Side-chain choices for a minibinder against a bacterial cupin

A phenylalanine near the C-terminus of the target, a bacterial cupin domain-containing protein, offers a hydrophobic ring on a surface rich in glutamates. A 76-residue minibinder meets that surface with its third and fourth helices and the loop after them. All structures and binding effects here are computed rather than measured, and may be mistaken.

Target sequence: METVTEVVKNMAGGDGEVTIKRILGEKELNGKCGLYAQVTIQPGSSLGYHEHKNESETYYILSGTAEYNDNGTTRTVKAGDVTYTPDGCGHALKPIGNEPVVFMALIIFD

Starting binder: LDPHFVRILALAGLTEEEVAARLPGFYRRYRNAYAALRADDSAANRRRLRKILERQEYKDRQALARGRPLTDTLFI

Here is the predicted structure of the unmutated complex.
Amino acid sequence: METVTEVVKNMAGGDGEVTIKRILGEKELNGKCGLYAQVTIQPGSSLGYHEHKNESETYYILSGTAEYNDNGTTRTVKAGDVTYTPDGCGHALKPIGNEPVVFMALIIFD
Amino acid sequence: LDPHFVRILALAGLTEEEVAARLPGFYRRYRNAYAALRADDSAANRRRLRKILERQEYKDRQALARGRPLTDTLFI
Repeated sequence: METVTEVVKNMAGGDGEVTIKRILGEKELNGKCGLYAQVTIQPGSSLGYHEHKNESETYYILSGTAEYNDNGTTRTVKAGDVTYTPDGCGHALKPIGNEPVVFMALIIFD
Repeated sequence: LDPHFVRILALAGLTEEEVAARLPGFYRRYRNAYAALRADDSAANRRRLRKILERQEYKDRQALARGRPLTDTLFI
């Protein structure tokens, strides 16, 4: 199954670009999920802080290390780590160091 | 077209075609939910449609509140 890759500038008010490889299209998501994608953020770029409503978002970190803002609290995440942002909460992510951070993103609708 | 959505388009100054082009995920989900509601007018289907609209409105209001570009908004 072919995938679609898009590049988003200043995503959620962040710096630079975020590359999103959408694993599933809207047909496959079937109105149940908002996103299933592999996301890559290069050093110097970031995904800005944003909040979720009537949905949750999970990241599964595949490689790299990042500063993760978890609903206002900052922590470091690395390969193998999982984050979960429930309805009414927000988050942000940016790479640390000279390596890109790569993660899977899943949005599940309520 | 859902009458509530028609009012939203009029206030935003957008056509259905413009929403389909700018917000394709939202548009597909809205169309499918509205078709389901027309086929079966149930509380669950009404809630499904409402949640789609609420998510988009929340996104739009967040963009406004944080001073972000409003180029792909529907409710502001």

Every mutation is in the binder and is made on the template, meaning the best design so far.

1. Arg55Val changes a helix 4 arginine that hydrogen-bonds to the backbone of target Asn54 and lies against Asn54, Glu55 and Phe109. Introducing it is predicted to lower binding. The mutant cannot be placed reliably on the target, perhaps because valine is too short and nonpolar to replace those contacts.

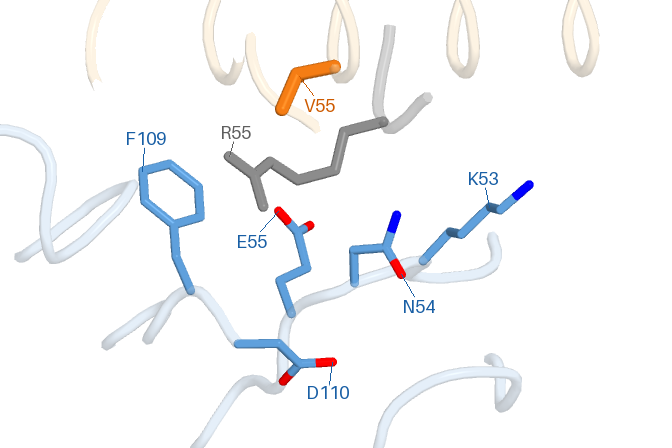
Arg55Val near target Asn54, Glu55 and Phe109, with the old side chain gray, the new one orange and target residues blue. Throughout, dashed lines are the polar contacts of just the one model drawn; a bond that most other predictions lack is treated as absent in the text.

2. Arg55Leu puts a larger hydrophobe in place of the same arginine, beside target Phe109. Its predicted affinity comes out behind the template's. No dependable binding mode emerges, which suggests that hydrophobic bulk cannot substitute for arginine's reach and polar tip.

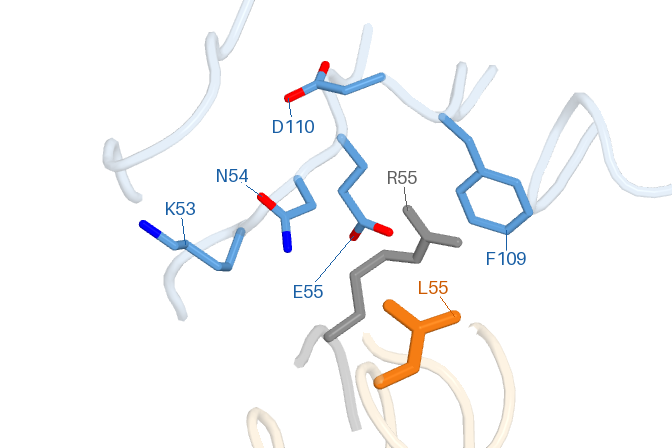
Arg55Leu near target Asn54, Glu55 and Phe109.

3. Tyr58Gln replaces a helix 4 tyrosine that hydrogen-bonds to target Glu51 and rests on Glu51 and Lys53. The prediction: a worse binder. Its docking is uncertain. Glutamine can still donate a hydrogen bond, so the missing ring is the likelier problem.

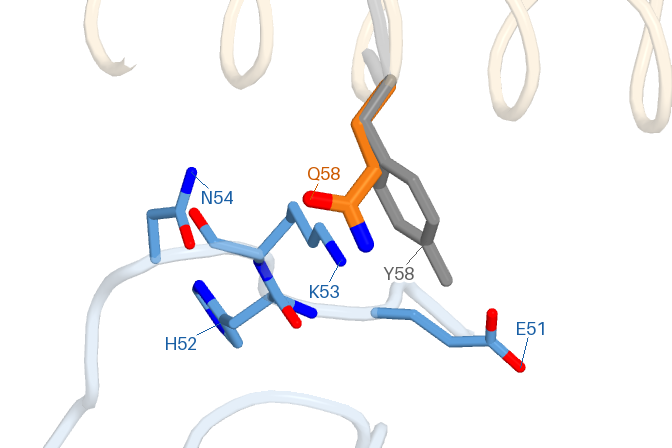
Tyr58Gln, overlaid on the template's pose, with target Glu51 and Lys53.

4. Arg55Glu reverses the charge of the residue touching target Asn54, Glu55 and Phe109. This is expected to weaken binding. The model finds no convincing placement, and repulsion from target Glu55 plausibly adds to the cost of losing arginine.

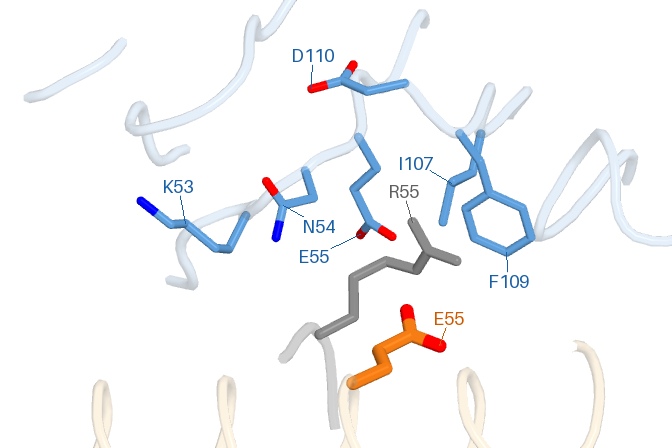
Arg55Glu near target Glu55, Phe109 and Asp110.

5. Tyr58Asn swaps the ring lying on target Glu51 and Lys53 for a short amide. Computed affinity falls behind the template's. The complex is poorly defined; like glutamine, asparagine probably offers too little packing surface.

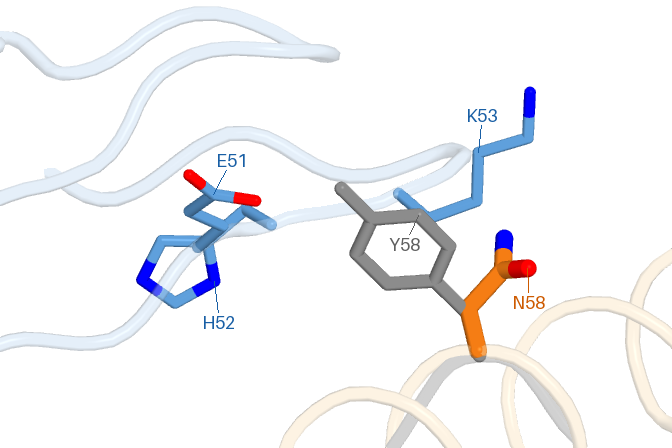
Tyr58Asn, overlaid on the template's pose, with target Glu51, His52 and Lys53.

6. Gln62Asn shortens a helix 4 residue that contacts target His50 and Glu51 and hydrogen-bonds to the Glu51 backbone. The prediction: about the same binding, so the template stays. Asn62 has no steady partner and the binder shifts. Its Arg66 trades target Tyr49 and Glu51 for the Ala12 backbone bond that Arg68 loses. New contacts may compensate, as binder Lys59 pairs with target Glu55 and binder Lys51 meets target Asp110.

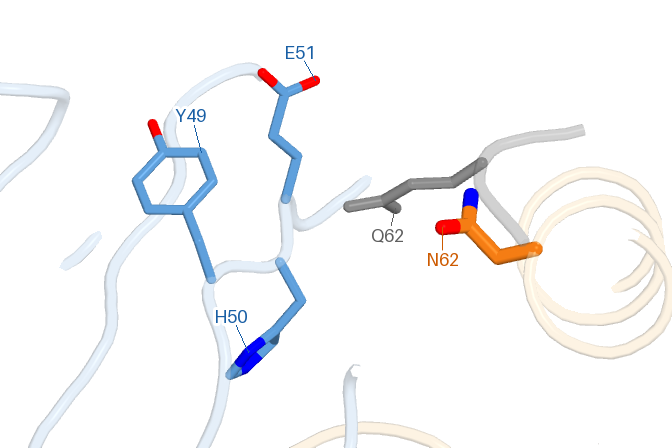
Gln62Asn near target Tyr49, His50 and Glu51.

7. Tyr58Arg puts a positive charge where tyrosine touches target Glu51 and Lys53. Introducing it lowers predicted binding. No trustworthy arrangement results, so any attraction to Glu51 apparently fails to make up for the ring.

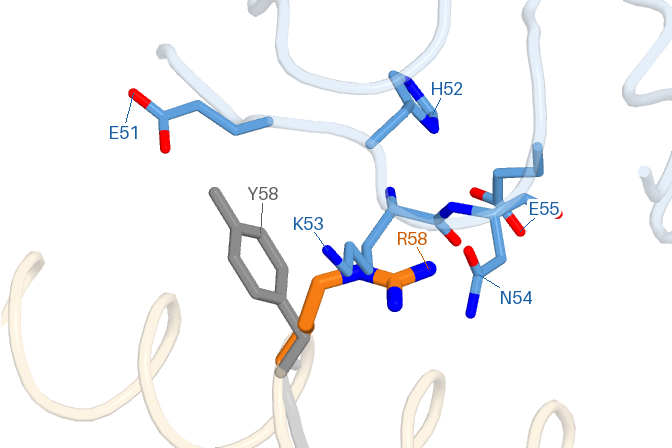
Tyr58Arg, overlaid on the template's pose, with target Glu51, Lys53 and Glu55.

8. Arg66Val removes a helix 4 side chain that leans on target Tyr49 and forms a salt bridge with Glu51. Its predicted affinity comes out ahead, and it becomes the template. Val66 makes no lasting target contact. The binder shifts: its Lys59 pairs with target Glu55, its Arg68 moves from target Ala12 to Asn10, and its Arg28 leaves target Glu26. The new seating may help, though the Lys59 bridge also appears with Gln62Asn without a net gain.

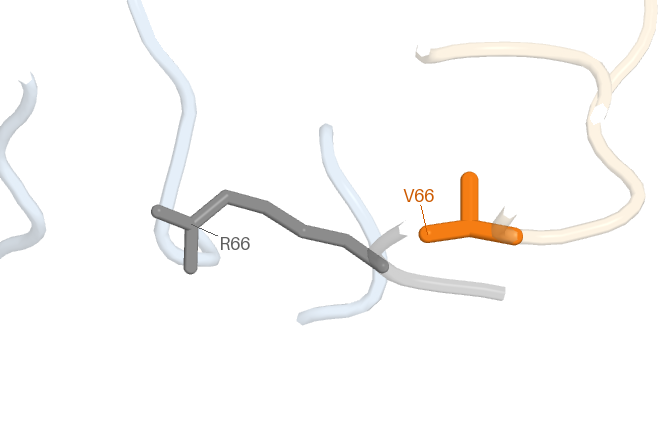
Arg66Val, with the old binder overlaid on the new pose and no target residue close enough to draw.

9. Glu54Asp shortens a helix 4 acid that hydrogen-bonds to target Asn54. The modelled result: essentially no change in binding, and the mutation is not kept. Asp54 only grazes target Lys53 and Asn54, while binder Thr73 settles against target Glu6. The lost bond seems to be worth little.

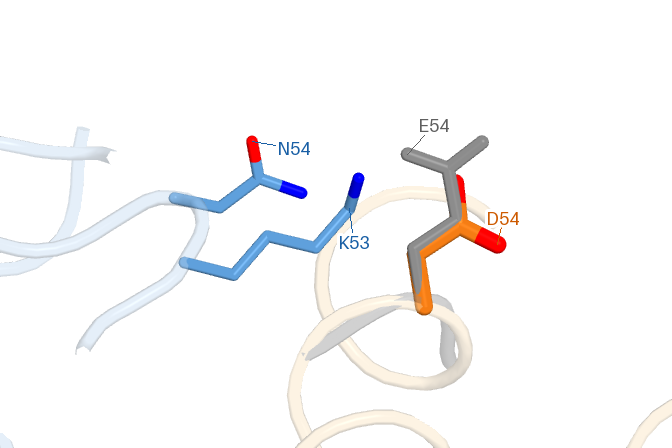
Glu54Asp near target Lys53 and Asn54.

10. Arg55Pro replaces an arginine that now forms a salt bridge with target Glu55 on top of its earlier contacts. It is predicted to lower binding sharply. The binder has no reliable placement; proline likely both removes those contacts and distorts helix 4, since it lacks a backbone NH.

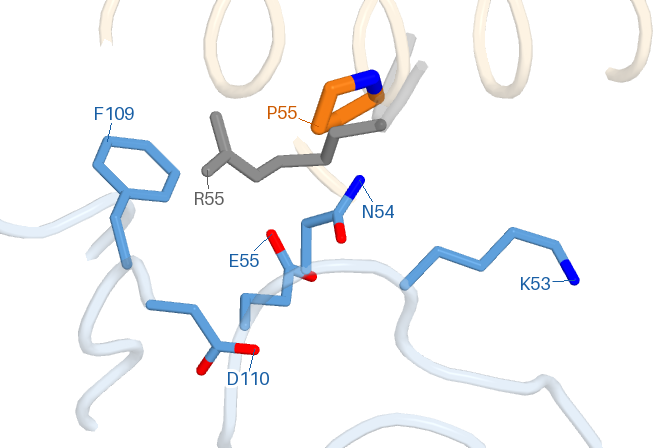
Arg55Pro near target Asn54, Glu55 and Phe109.

11. Thr73Leu removes a hydroxyl in the binder's tail that hydrogen-bonds to target Glu6. Computed affinity comes out about even, and threonine stays. Leucine merely brushes Glu6, binder Arg29 gains packing against target Glu26, and binder Arg68 loses packing against target Asn10. The hydroxyl looks dispensable.

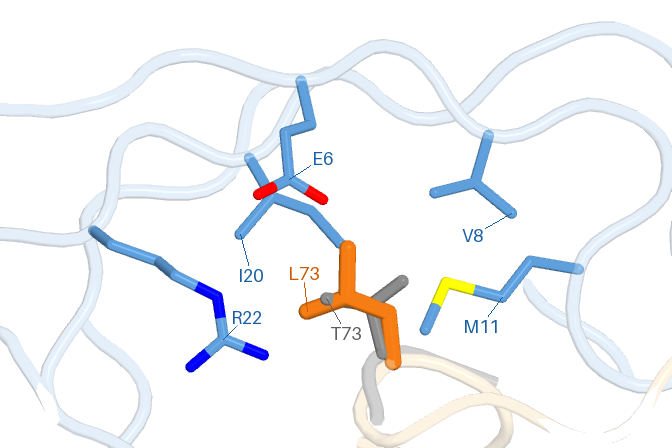
Thr73Leu near target Glu6, Ile20 and Arg22.

12. Arg55Glu, now on the Val66 template, places an acid where arginine pairs with target Glu55. The prediction: a far worse binder. No clear binding mode remains, consistent with turning an attraction into a repulsion.

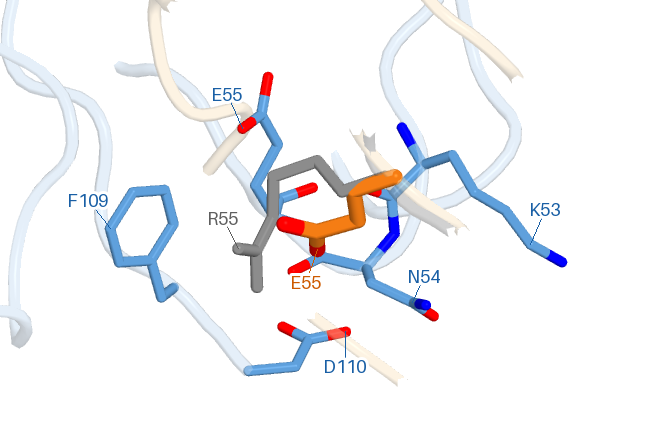
Arg55Glu, overlaid on the template's pose, with target Glu55, Phe109 and Asp110.

13. Gln62Tyr enlarges the residue that touches target Glu51 and bonds to its backbone. Introducing it is expected to reduce binding greatly. The docking becomes uncertain, and since the smaller asparagine is tolerated on the starting design, crowding is a reasonable guess.

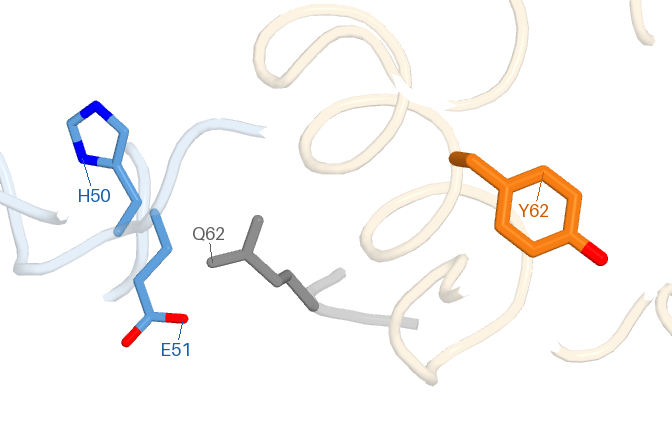
Gln62Tyr, overlaid on the template's pose, with target His50 and Glu51.

14. Tyr58His puts a smaller ring where tyrosine hydrogen-bonds to target Glu51 and lies on Glu51 and Lys53. Predicted affinity comes out ahead, making this the template. His58 keeps the packing without the hydrogen bond, and binder Thr73 gains packing against target Glu6. Given the glutamine, asparagine and arginine results, an aromatic ring probably matters more than that bond.

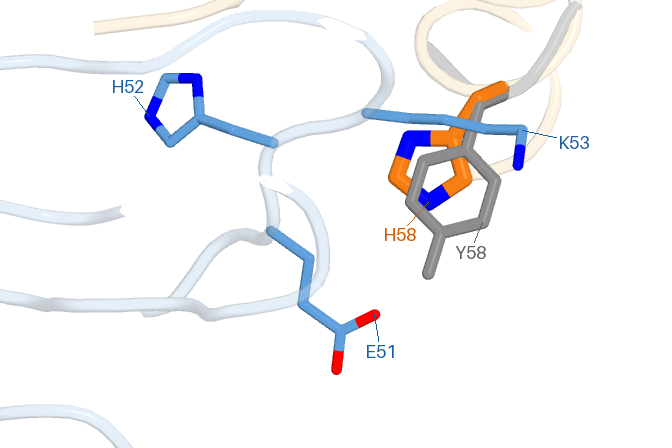
Tyr58His near target Glu51, His52 and Lys53.

15. Ile76Val trims the binder's C-terminal residue, which nestles among target Met11, Ile20, Leu35, Val39 and Leu47 while its backbone bonds to His50 and Tyr59. The prediction: no real change in binding, so isoleucine stays. Valine loses only the Val39 contact, and presumably fills enough of the pocket.

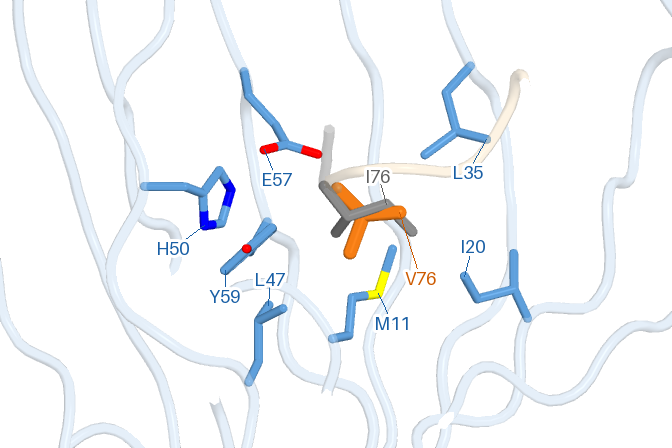
Ile76Val among target Met11, Ile20, Leu35 and Leu47.

16. Arg68Gln neutralizes a loop residue that touches target Asn10 and bonds to its backbone. Introducing it raises predicted binding, and it is carried forward. Gln68 lies against target Met11 and hydrogen-bonds to the Ala12 backbone, so the shorter amide may fit this target loop more comfortably.

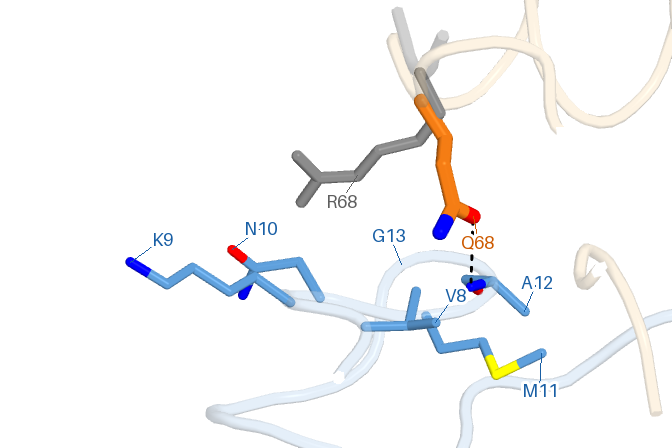
Arg68Gln near target Asn10, Met11 and Ala12.

17. Gln62Arg puts a long cation where glutamine bonds to the backbone of target Glu51. Its computed affinity comes out far behind the template's. There is no well-defined complex. As with tyrosine, size is the likely trouble, despite the complementary charge.

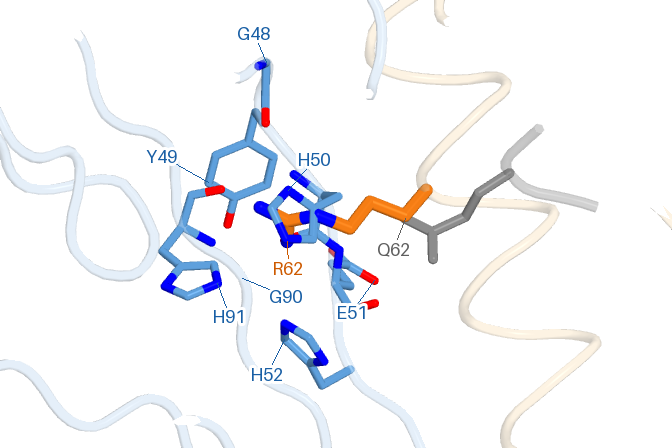
Gln62Arg, overlaid on the template's pose, with target Tyr49, His50 and Glu51.

18. Leu74Met alters a tail residue that only skims target Met11. The prediction: a better binder, which becomes the template. Methionine touches Met11 just as lightly, so the contacts do not explain the gain.

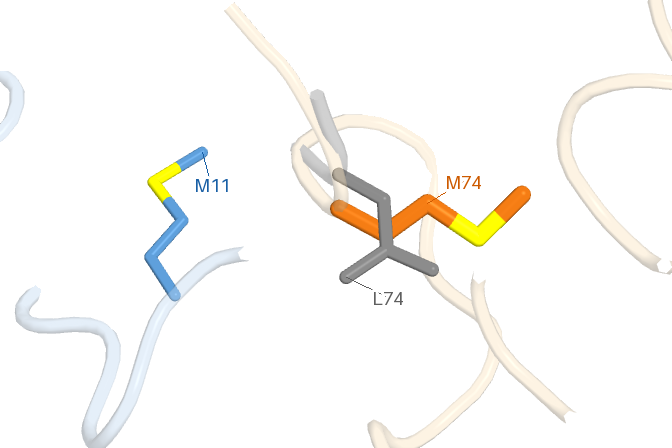
Leu74Met near target Met11.

19. Arg55His substitutes a ring for the arginine that lies along target Asn54, Glu55 and Phe109 and pairs with Glu55. It is predicted to lower binding greatly. His55 keeps only Glu55, through packing and a hydrogen bond. The backbone of binder Lys51 gains a bond to target Asn54, but binder Arg29 and Lys59 lose their salt bridges to target Glu26 and Glu55, and binder His58 leaves target His52. Shorter and mostly neutral, histidine seems unable to anchor this patch.

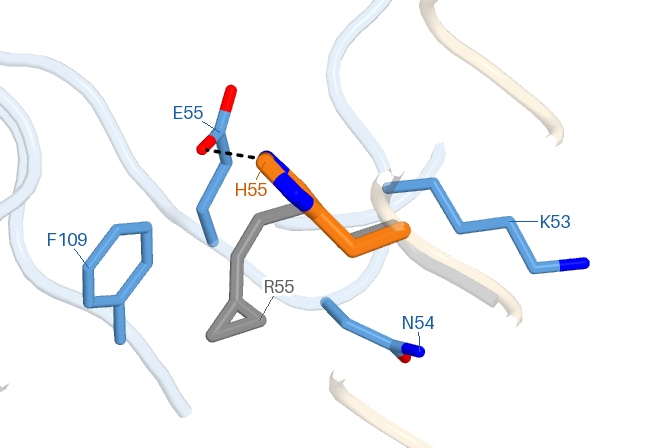
Arg55His near target Asn54, Glu55 and Phe109.

The best design overall is Tyr58His+Arg66Val+Arg68Gln+Leu74Met, predicted to bind far better than the start and with a confidently modelled interface.

Final binder: LDPHFVRILALAGLTEEEVAARLPGFYRRYRNAYAALRADDSAANRRRLRKILERQEHKDRQALAVGQPLTDTMFI

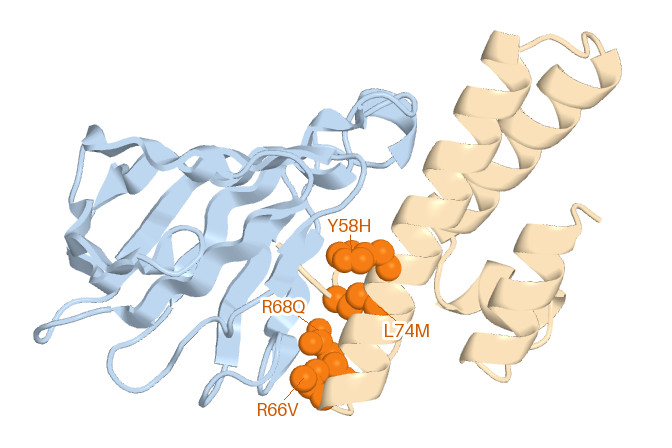
The whole final complex, with the target pale blue, the binder pale orange and side chains that differ from the start as orange spheres.

For this target, the predictions favor arginine at binder position 55, where it can both lie against target Phe109 and pair with Glu55. They favor an aromatic ring at 58, preferably histidine, over target Glu51 to Lys53, and a modest amide at 62 beside target Glu51. Valine beats arginine at 66, glutamine at 68 suits target Met11 and Ala12, and methionine is preferred at 74 for unclear reasons.

The modelled interface also uses salt bridges from binder Arg29 and Lys59 to target Glu26 and Glu55, and packing of binder Phe75 against target Ala12 and His50, though no mutant tests these positions. Either isoleucine or valine at 76 serves the hydrophobic pocket, and positions 54 and 73 tolerate the one change tried at each. The predictions argue against replacing Arg55, dropping the ring at 58, or putting a bulky side chain at 62.